Designing a nanobody against a Nostocales PIN domain protein

The target was a PIN domain-containing protein from Nostocales, possibly one domain of a longer chain. The site was a mostly helical surface bordered by loops and short stretches of strand.

Target sequence: MTAILDISFLVATVDIKDENYGRILDVIVDSKEVLVLPTTVLPEVCHLLASRLGYPTTKQVLTELAHSNVIIEGIDKTDLKRVTEILDQYTDSKLNFVDATIVAIAERMNITKIFTLNKPIFSIISPQHCAGFEIFPE

Starting nanobody: ELQLVESGGGLVQAGGSLTVSCAASGRTSRNYIMGWSRQAPGKERELVAVIRYNDERYYADTVKGRFTISRDNAKNTLYLQMNSLKPEDTAMYYCAALRLLRGGLTYWGQGTQVTVSG

Predicted starting complex, target first:
Amino acid sequence: MTAILDISFLVATVDIKDENYGRILDVIVDSKEVLVLPTTVLPEVCHLLASRLGYPTTKQVLTELAHSNVIIEGIDKTDLKRVTEILDQYTDSKLNFVDATIVAIAERMNITKIFTLNKPIFSIISPQHCAGFEIFPE
Amino acid sequence: ELQLVESGGGLVQAGGSLTVSCAASGRTSRNYIMGWSRQAPGKERELVAVIRYNDERYYADTVKGRFTISRDNAKNTLYLQMNSLKPEDTAMYYCAALRLLRGGLTYWGQGTQVTVSG
């Protein structure tokens, strides 16, 4: 079983002051999923960690990811084609490039679970591979 | 491998106090996020307290002000001091070690029963 790890969820796991911290840890503590981290989320993750928690924390998180069993998944030209279709389909939403790469990766890897605090964006999506995403935390 | 064993559960009257302990073995627990979860019969598991490697502490709203999490790294032991206990606190209490930043697996103990009467 697998789940995609989004920007907001990952940052909240290390920010104890985040109001969602307890809900985030409940998901992780009960989870048996293998986590997939799209490389496209990393730039903003690093930016947010550095600005909120500082450079030493950012380095620590990257080090832990490098030694973890988290799958780090990139995109290719086939993914980019799918991303453009998704961006076209959801033009009127706030869905951005990174969100679209999450959807594309989820479709080709047959992943139905997304770990994110951005439920409004992912709850409106009708992916090609399932009826809709399971979004955690609730 | 990290192994967790809880102890110190028991029967206590409402308004009373109890401390439960979690002994870690196999390796040191000081680099893990450590926590206590509880589960009452027929209810979902609830995370009640967490202590991070830098001693930052989180408490669920249901226990804030009444419960204190602490640890003794020399004894490789985690504690939960529970004061002003209520019948609603009756549950099996589980120790957990979270290693998301170290591989994403959670280690669990077997649990210790806390029963609050009256």

All structures and binding changes here were computed, and none was checked by measurement. Residues are numbered sequentially along each chain, without an antibody numbering scheme. Every mutation was in the nanobody, and each trial was compared with the baseline, meaning the best design up to that point.

Trial 1 put aspartate in place of Arg102, a CDR3 residue that only grazed target Glu64. Predicted binding held about steady, and arginine stayed. The aspartate lay against target Asn69 and hydrogen-bonded to its backbone, apparently with little net benefit.

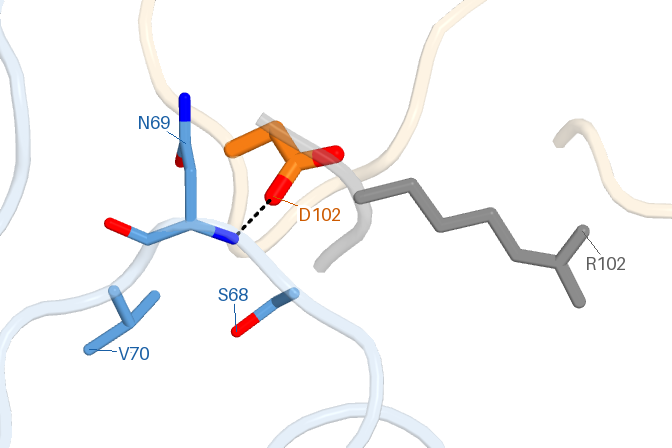
Aspartate (orange) in place of Arg102 (gray, old binder overlaid on the new pose), with target Ser68, Asn69 and Val70 in blue. These views use one predicted model apiece and draw its polar contacts as dashes; the text follows the consensus of the predictions, so the two can differ.

Trial 2 put lysine in place of both Arg52 and Arg102. Arg52, in CDR2, had hydrogen-bonded to the backbone of target Thr13 and rested on Ile16. Modelled binding was diminished, and the pair was dropped. The variant could not be placed reliably on the target. Keeping the charges was evidently insufficient, though neither mutation could be blamed individually.

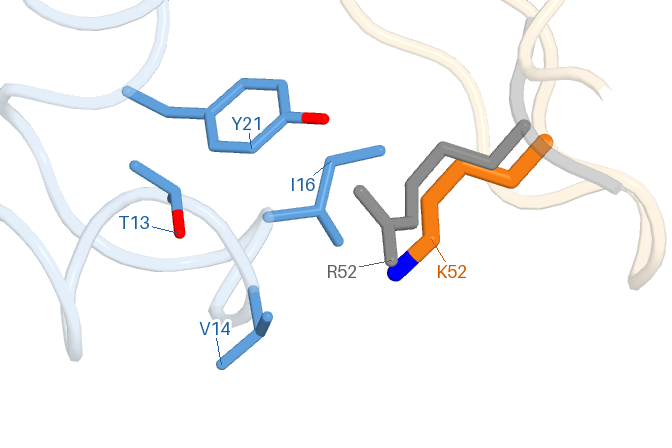
Lysine in place of Arg52, with target Thr13, Val14, Ile16 and Tyr21.

Trial 3 put serine in place of Leu101, which lay in CDR3 against target Glu64. This binder was predicted to bind much less tightly, so it was discarded. No dependable pose emerged, but a small polar side chain probably offered too little surface to bury.

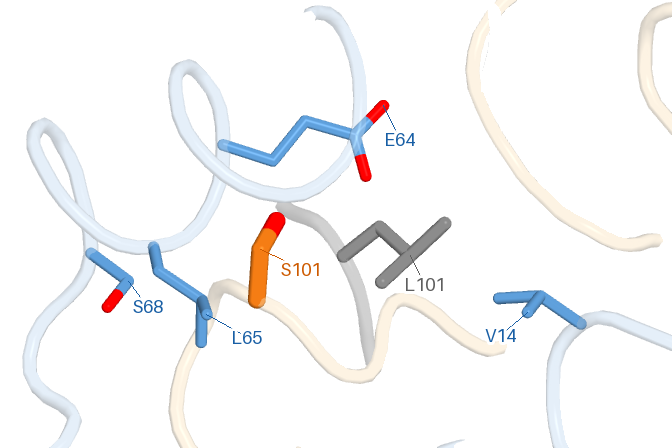
Serine in place of Leu101, with target Val14, Glu64, Leu65 and Ser68.

Trial 4 combined tyrosine in place of Arg52, the partner of target Thr13 and Ile16, with asparagine in place of Arg102, near target Glu64. The prediction was looser binding, and the baseline stood. With the pose uncertain, there were no new contacts to explain the loss.

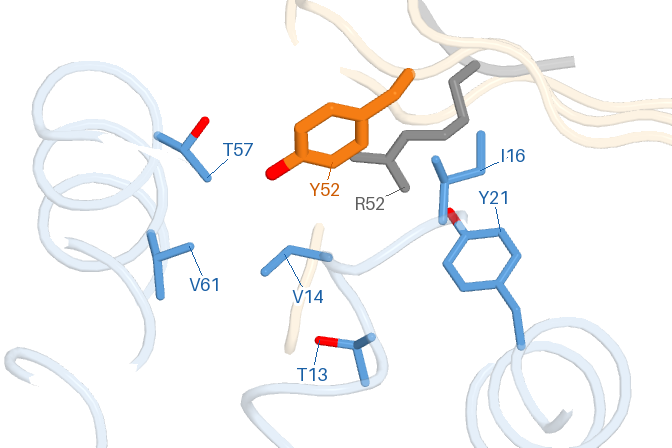
Tyrosine in place of Arg52, with target Thr13, Val14, Ile16 and Tyr21.

Trial 5 put phenylalanine in place of Arg57 and threonine in place of Tyr58, both in CDR2. Arg57 had brushed target Ile16, while Tyr58 covered target Ile16, Tyr21 and Gly22. The modelled grip loosened greatly, and neither mutation was kept. There was no trustworthy pose. Losing the tyrosine ring was a plausible cause, but the two effects were not separated.

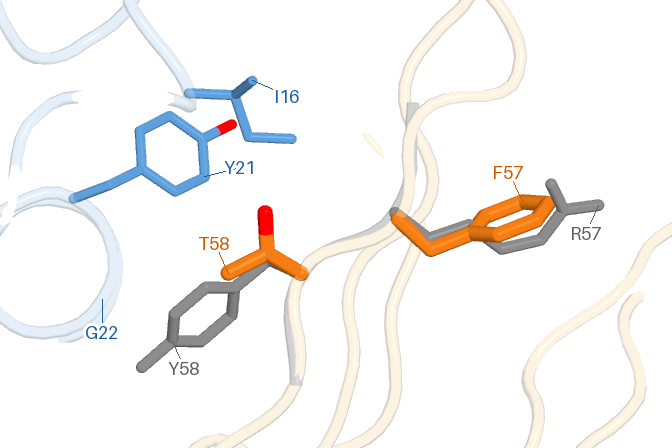
Phenylalanine in place of Arg57 and threonine in place of Tyr58, overlaid on the earlier pose, with target Ile16, Tyr21 and Gly22.

Trial 6 put tyrosine in place of Leu101, whose packing partner was target Glu64. According to the structural model, this greatly increased binding, and the variant became the baseline. Tyr101 contacted target Leu10, Thr13, Val61, Glu64 and Leu65 and hydrogen-bonded to Thr13. Nearby, binder Arg102 gained contacts with target His67 and Ser68, and binder Gly104 formed a backbone-to-backbone hydrogen bond with target Ser31. The ring likely filled a largely hydrophobic hollow between helices that leucine, and serine even more so, had been too small to fill.

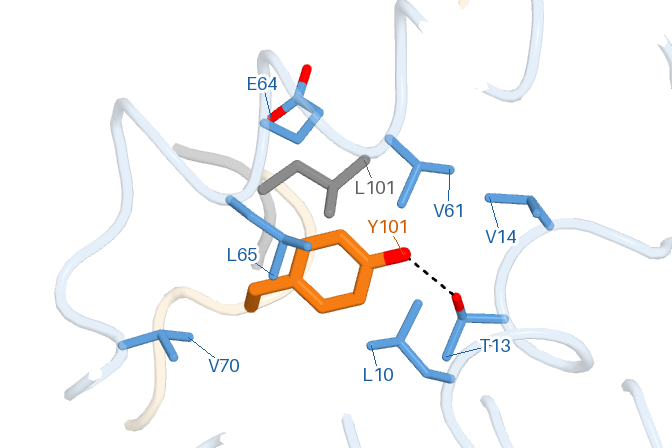
Tyrosine in place of Leu101, old binder overlaid on the new pose, with target Leu10, Thr13, Val61, Glu64 and Leu65.

Trial 7 put histidine in place of Leu100 and leucine in place of Gly103, both in CDR3. Leu100 had sat against target Thr13 and Ile28, and Gly103 had skimmed target Ser31, Lys32, Glu33 and Asn69. Predicted binding deteriorated sharply, so both were dropped. Leu103 reached target Leu35 and Val70, but His100 only grazed target Glu64. Binder Arg52 lost contact with target Val14, and binder Arg102 with target His67 and Ser68. Lost hydrophobic packing, a distorted loop or both could have been responsible.

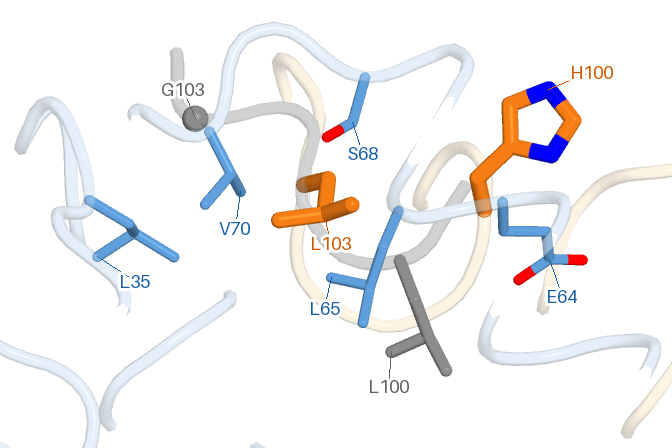
Histidine in place of Leu100 and leucine in place of Gly103, old binder overlaid on the new pose, with target Leu35, Glu64 and Val70.

Trial 8 put aspartate in place of Arg102, which by now hydrogen-bonded to the backbone of target His67 and touched Ser68. Computed binding was enhanced, and Asp102 joined Tyr101 in the baseline. It nestled against target Ser68 and Asn69 and hydrogen-bonded to the Asn69 backbone, although binder Gly104 lost its bond to target Ser31. The same mutation had been neutral in trial 1, so Tyr101 may have positioned the loop where the shorter side chain paid off.

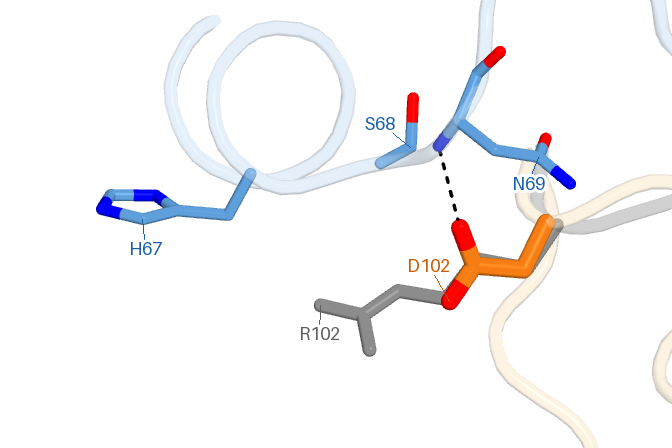
Aspartate in place of Arg102, with target His67, Ser68 and Asn69.

Trial 9 put asparagine in place of Tyr58, the ring over target Ile16, Tyr21 and Gly22. This binder was predicted to bind far less tightly and was set aside. Of those partners, Asn58 kept only Ile16. Binder Leu100 gained target Leu25, but binder Gly103 lost its bond to target Asn69, and binder Thr106 and Trp108 lost contacts with target Val29. The ring probably helped seat the whole interface, consistent with trial 5.

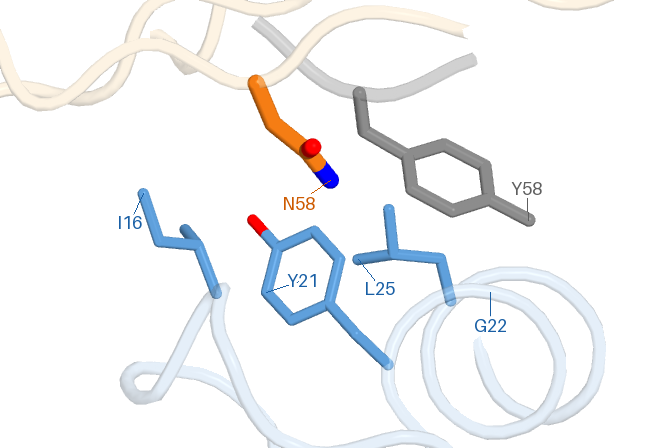
Asparagine in place of Tyr58, with target Ile16, Tyr21, Gly22 and Leu25.

Trial 10 put arginine in place of Gly103, whose backbone hydrogen-bonded to target Asn69. The model gave looser binding, so glycine stayed. Arg103 kept that bond and lay along target Glu33, Val34 and Leu35, but target Val29 lost its packing with binder Leu98 and its hydrogen bond with binder Thr106. Making room for the side chain may have shifted CDR3.

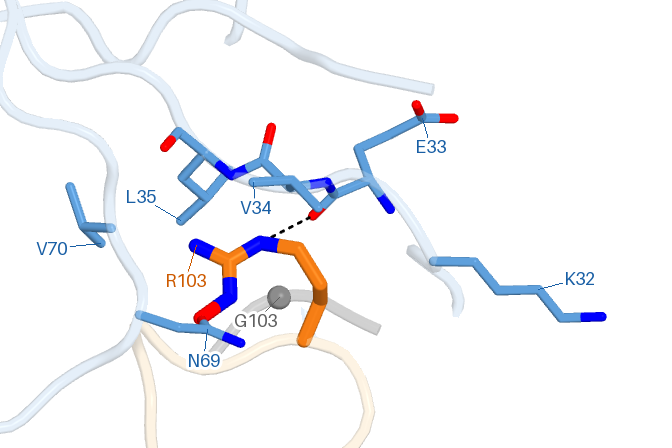
Arginine in place of Gly103, with target Glu33, Val34, Leu35 and Asn69.

Trial 11 put tryptophan in place of Tyr58, which touched target Ile16, Tyr21 and Gly22, and phenylalanine in place of CDR3's Leu98, which touched target Ile28 and Val29. The predicted grip tightened greatly, and both entered the baseline. Trp58 kept the same partners, while Phe98 added target Leu25. Larger aromatic groups likely covered this hydrophobic surface more fully, though the credit could not be divided between them.

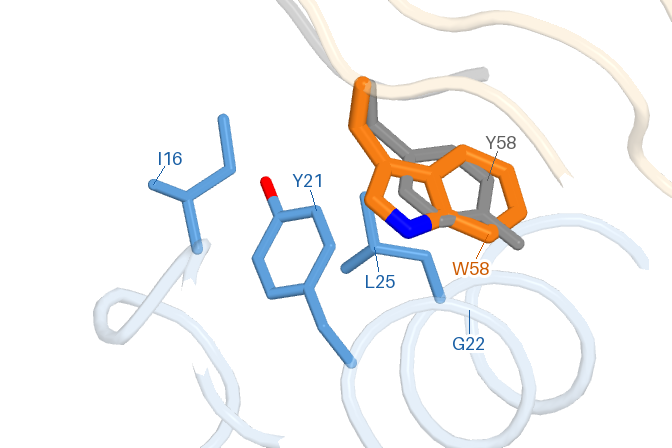
Tryptophan in place of Tyr58, with target Ile16, Tyr21, Gly22 and Leu25.

Trial 12 put asparagine in place of Gly103, still bonded through its backbone to target Asn69. In the model this decreased binding, and it was not kept. Asn103 retained that bond, hydrogen-bonded to target Ser31 and the Glu33 backbone, and touched Leu35. Binder Gly104 also regained its bond to target Ser31. These contacts did not explain the loss; perhaps the loop needed a backbone shape that glycine adopts most easily.

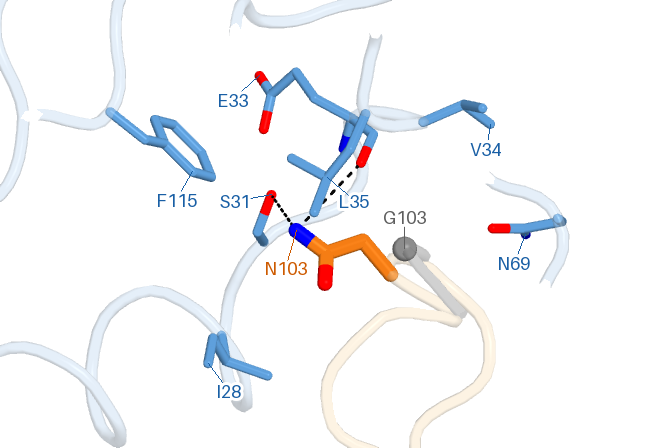
Asparagine in place of Gly103, with target Ser31, Glu33, Leu35 and Asn69.

Trial 13 put valine in place of Phe98, which spanned target Leu25, Ile28 and Val29. Predicted binding deteriorated, so phenylalanine remained. Val98 reached only target Val29. Binder Asp102 gained packing with target Asn69, but binder Gly103 and Thr106 lost their hydrogen bonds to the target. Valine seemed too short to bridge the helix face.

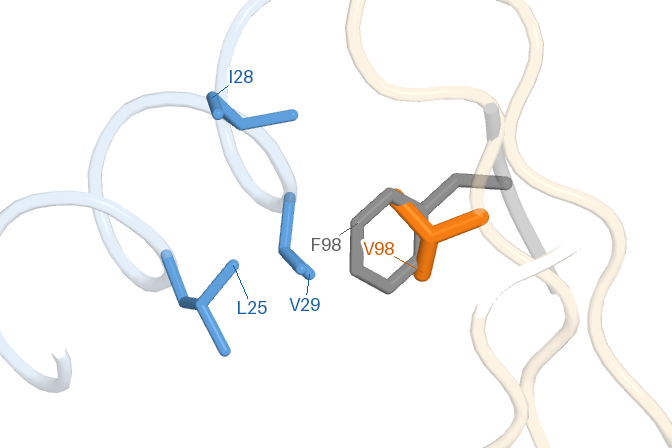
Valine in place of Phe98, with target Leu25, Ile28 and Val29.

Trial 14 put glutamate in place of CDR3's Gly104, which lightly touched target Ser31, Lys32 and Glu33. Modelled binding was diminished, and the baseline was unchanged. Glu104 rested against target Lys32 and Val34 without forming a salt bridge. Reduced loop flexibility, or a negative charge near target Glu33, may have outweighed that packing.

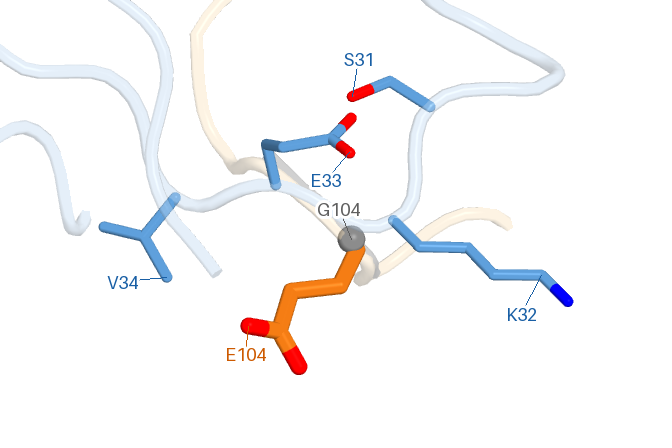
Glutamate in place of Gly104, with target Ser31, Lys32, Glu33 and Val34.

Trial 15 put leucine in place of Arg52, now hydrogen-bonded to target Tyr21, and glutamate in place of Gly104, beside the target's Ser31 loop. This binder was expected to bind less tightly and was discarded. Leu52 hardly reached target Ile16 and Tyr21, and Glu104 again met target Lys32 and Val34. Binder Tyr53 lost its hydrogen bond to target Glu64, and binder Phe98 lost target Leu25. Since Glu104 alone had been unfavorable, leucine's share was unclear.

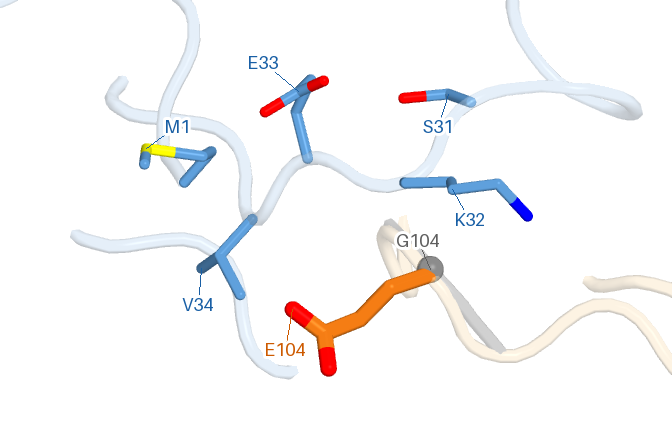
Glutamate in place of Gly104 in the double mutant, with target Ser31, Lys32, Glu33 and Val34.

The best design came from trial 11. It carried Trp58, Phe98, Tyr101 and Asp102 and was predicted to bind far better than the start, with a confidently modelled interface.

Final nanobody: ELQLVESGGGLVQAGGSLTVSCAASGRTSRNYIMGWSRQAPGKERELVAVIRYNDERWYADTVKGRFTISRDNAKNTLYLQMNSLKPEDTAMYYCAAFRLYDGGLTYWGQGTQVTVSG

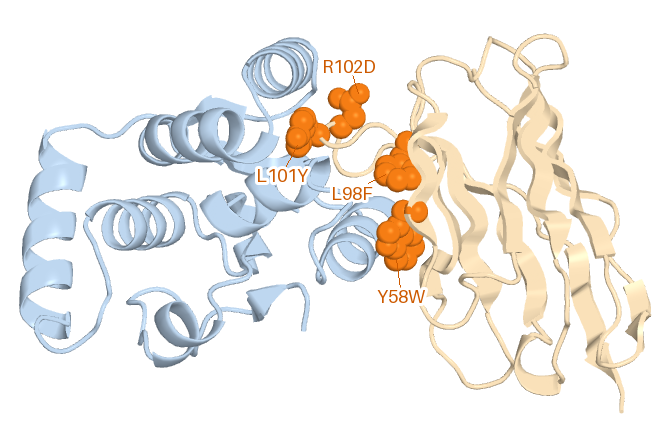
The final complex, with the target pale blue, the binder pale orange and the side chains that differ from the start as orange spheres.

Overall, the predictions favored aromatic side chains on this target's hydrophobic helices: tyrosine at binder position 101 between target Thr13 and Leu65, a large ring at 58 over target Ile16, Tyr21 and Gly22, and phenylalanine at 98 across target Leu25, Ile28 and Val29. Aspartate at 102 was favored once Tyr101 was present. The unchanged framework added support, with Leu47 on target Leu25, Trp108 on target Val29 and Arg45 in a salt bridge with target Asp30.

The predictions also favored keeping binder Arg52 and Leu100, although these were only changed alongside other residues. They disfavored small side chains at 58, 98 and 101, and every variant that replaced the glycine at 103 or 104, even when the new side chain added contacts.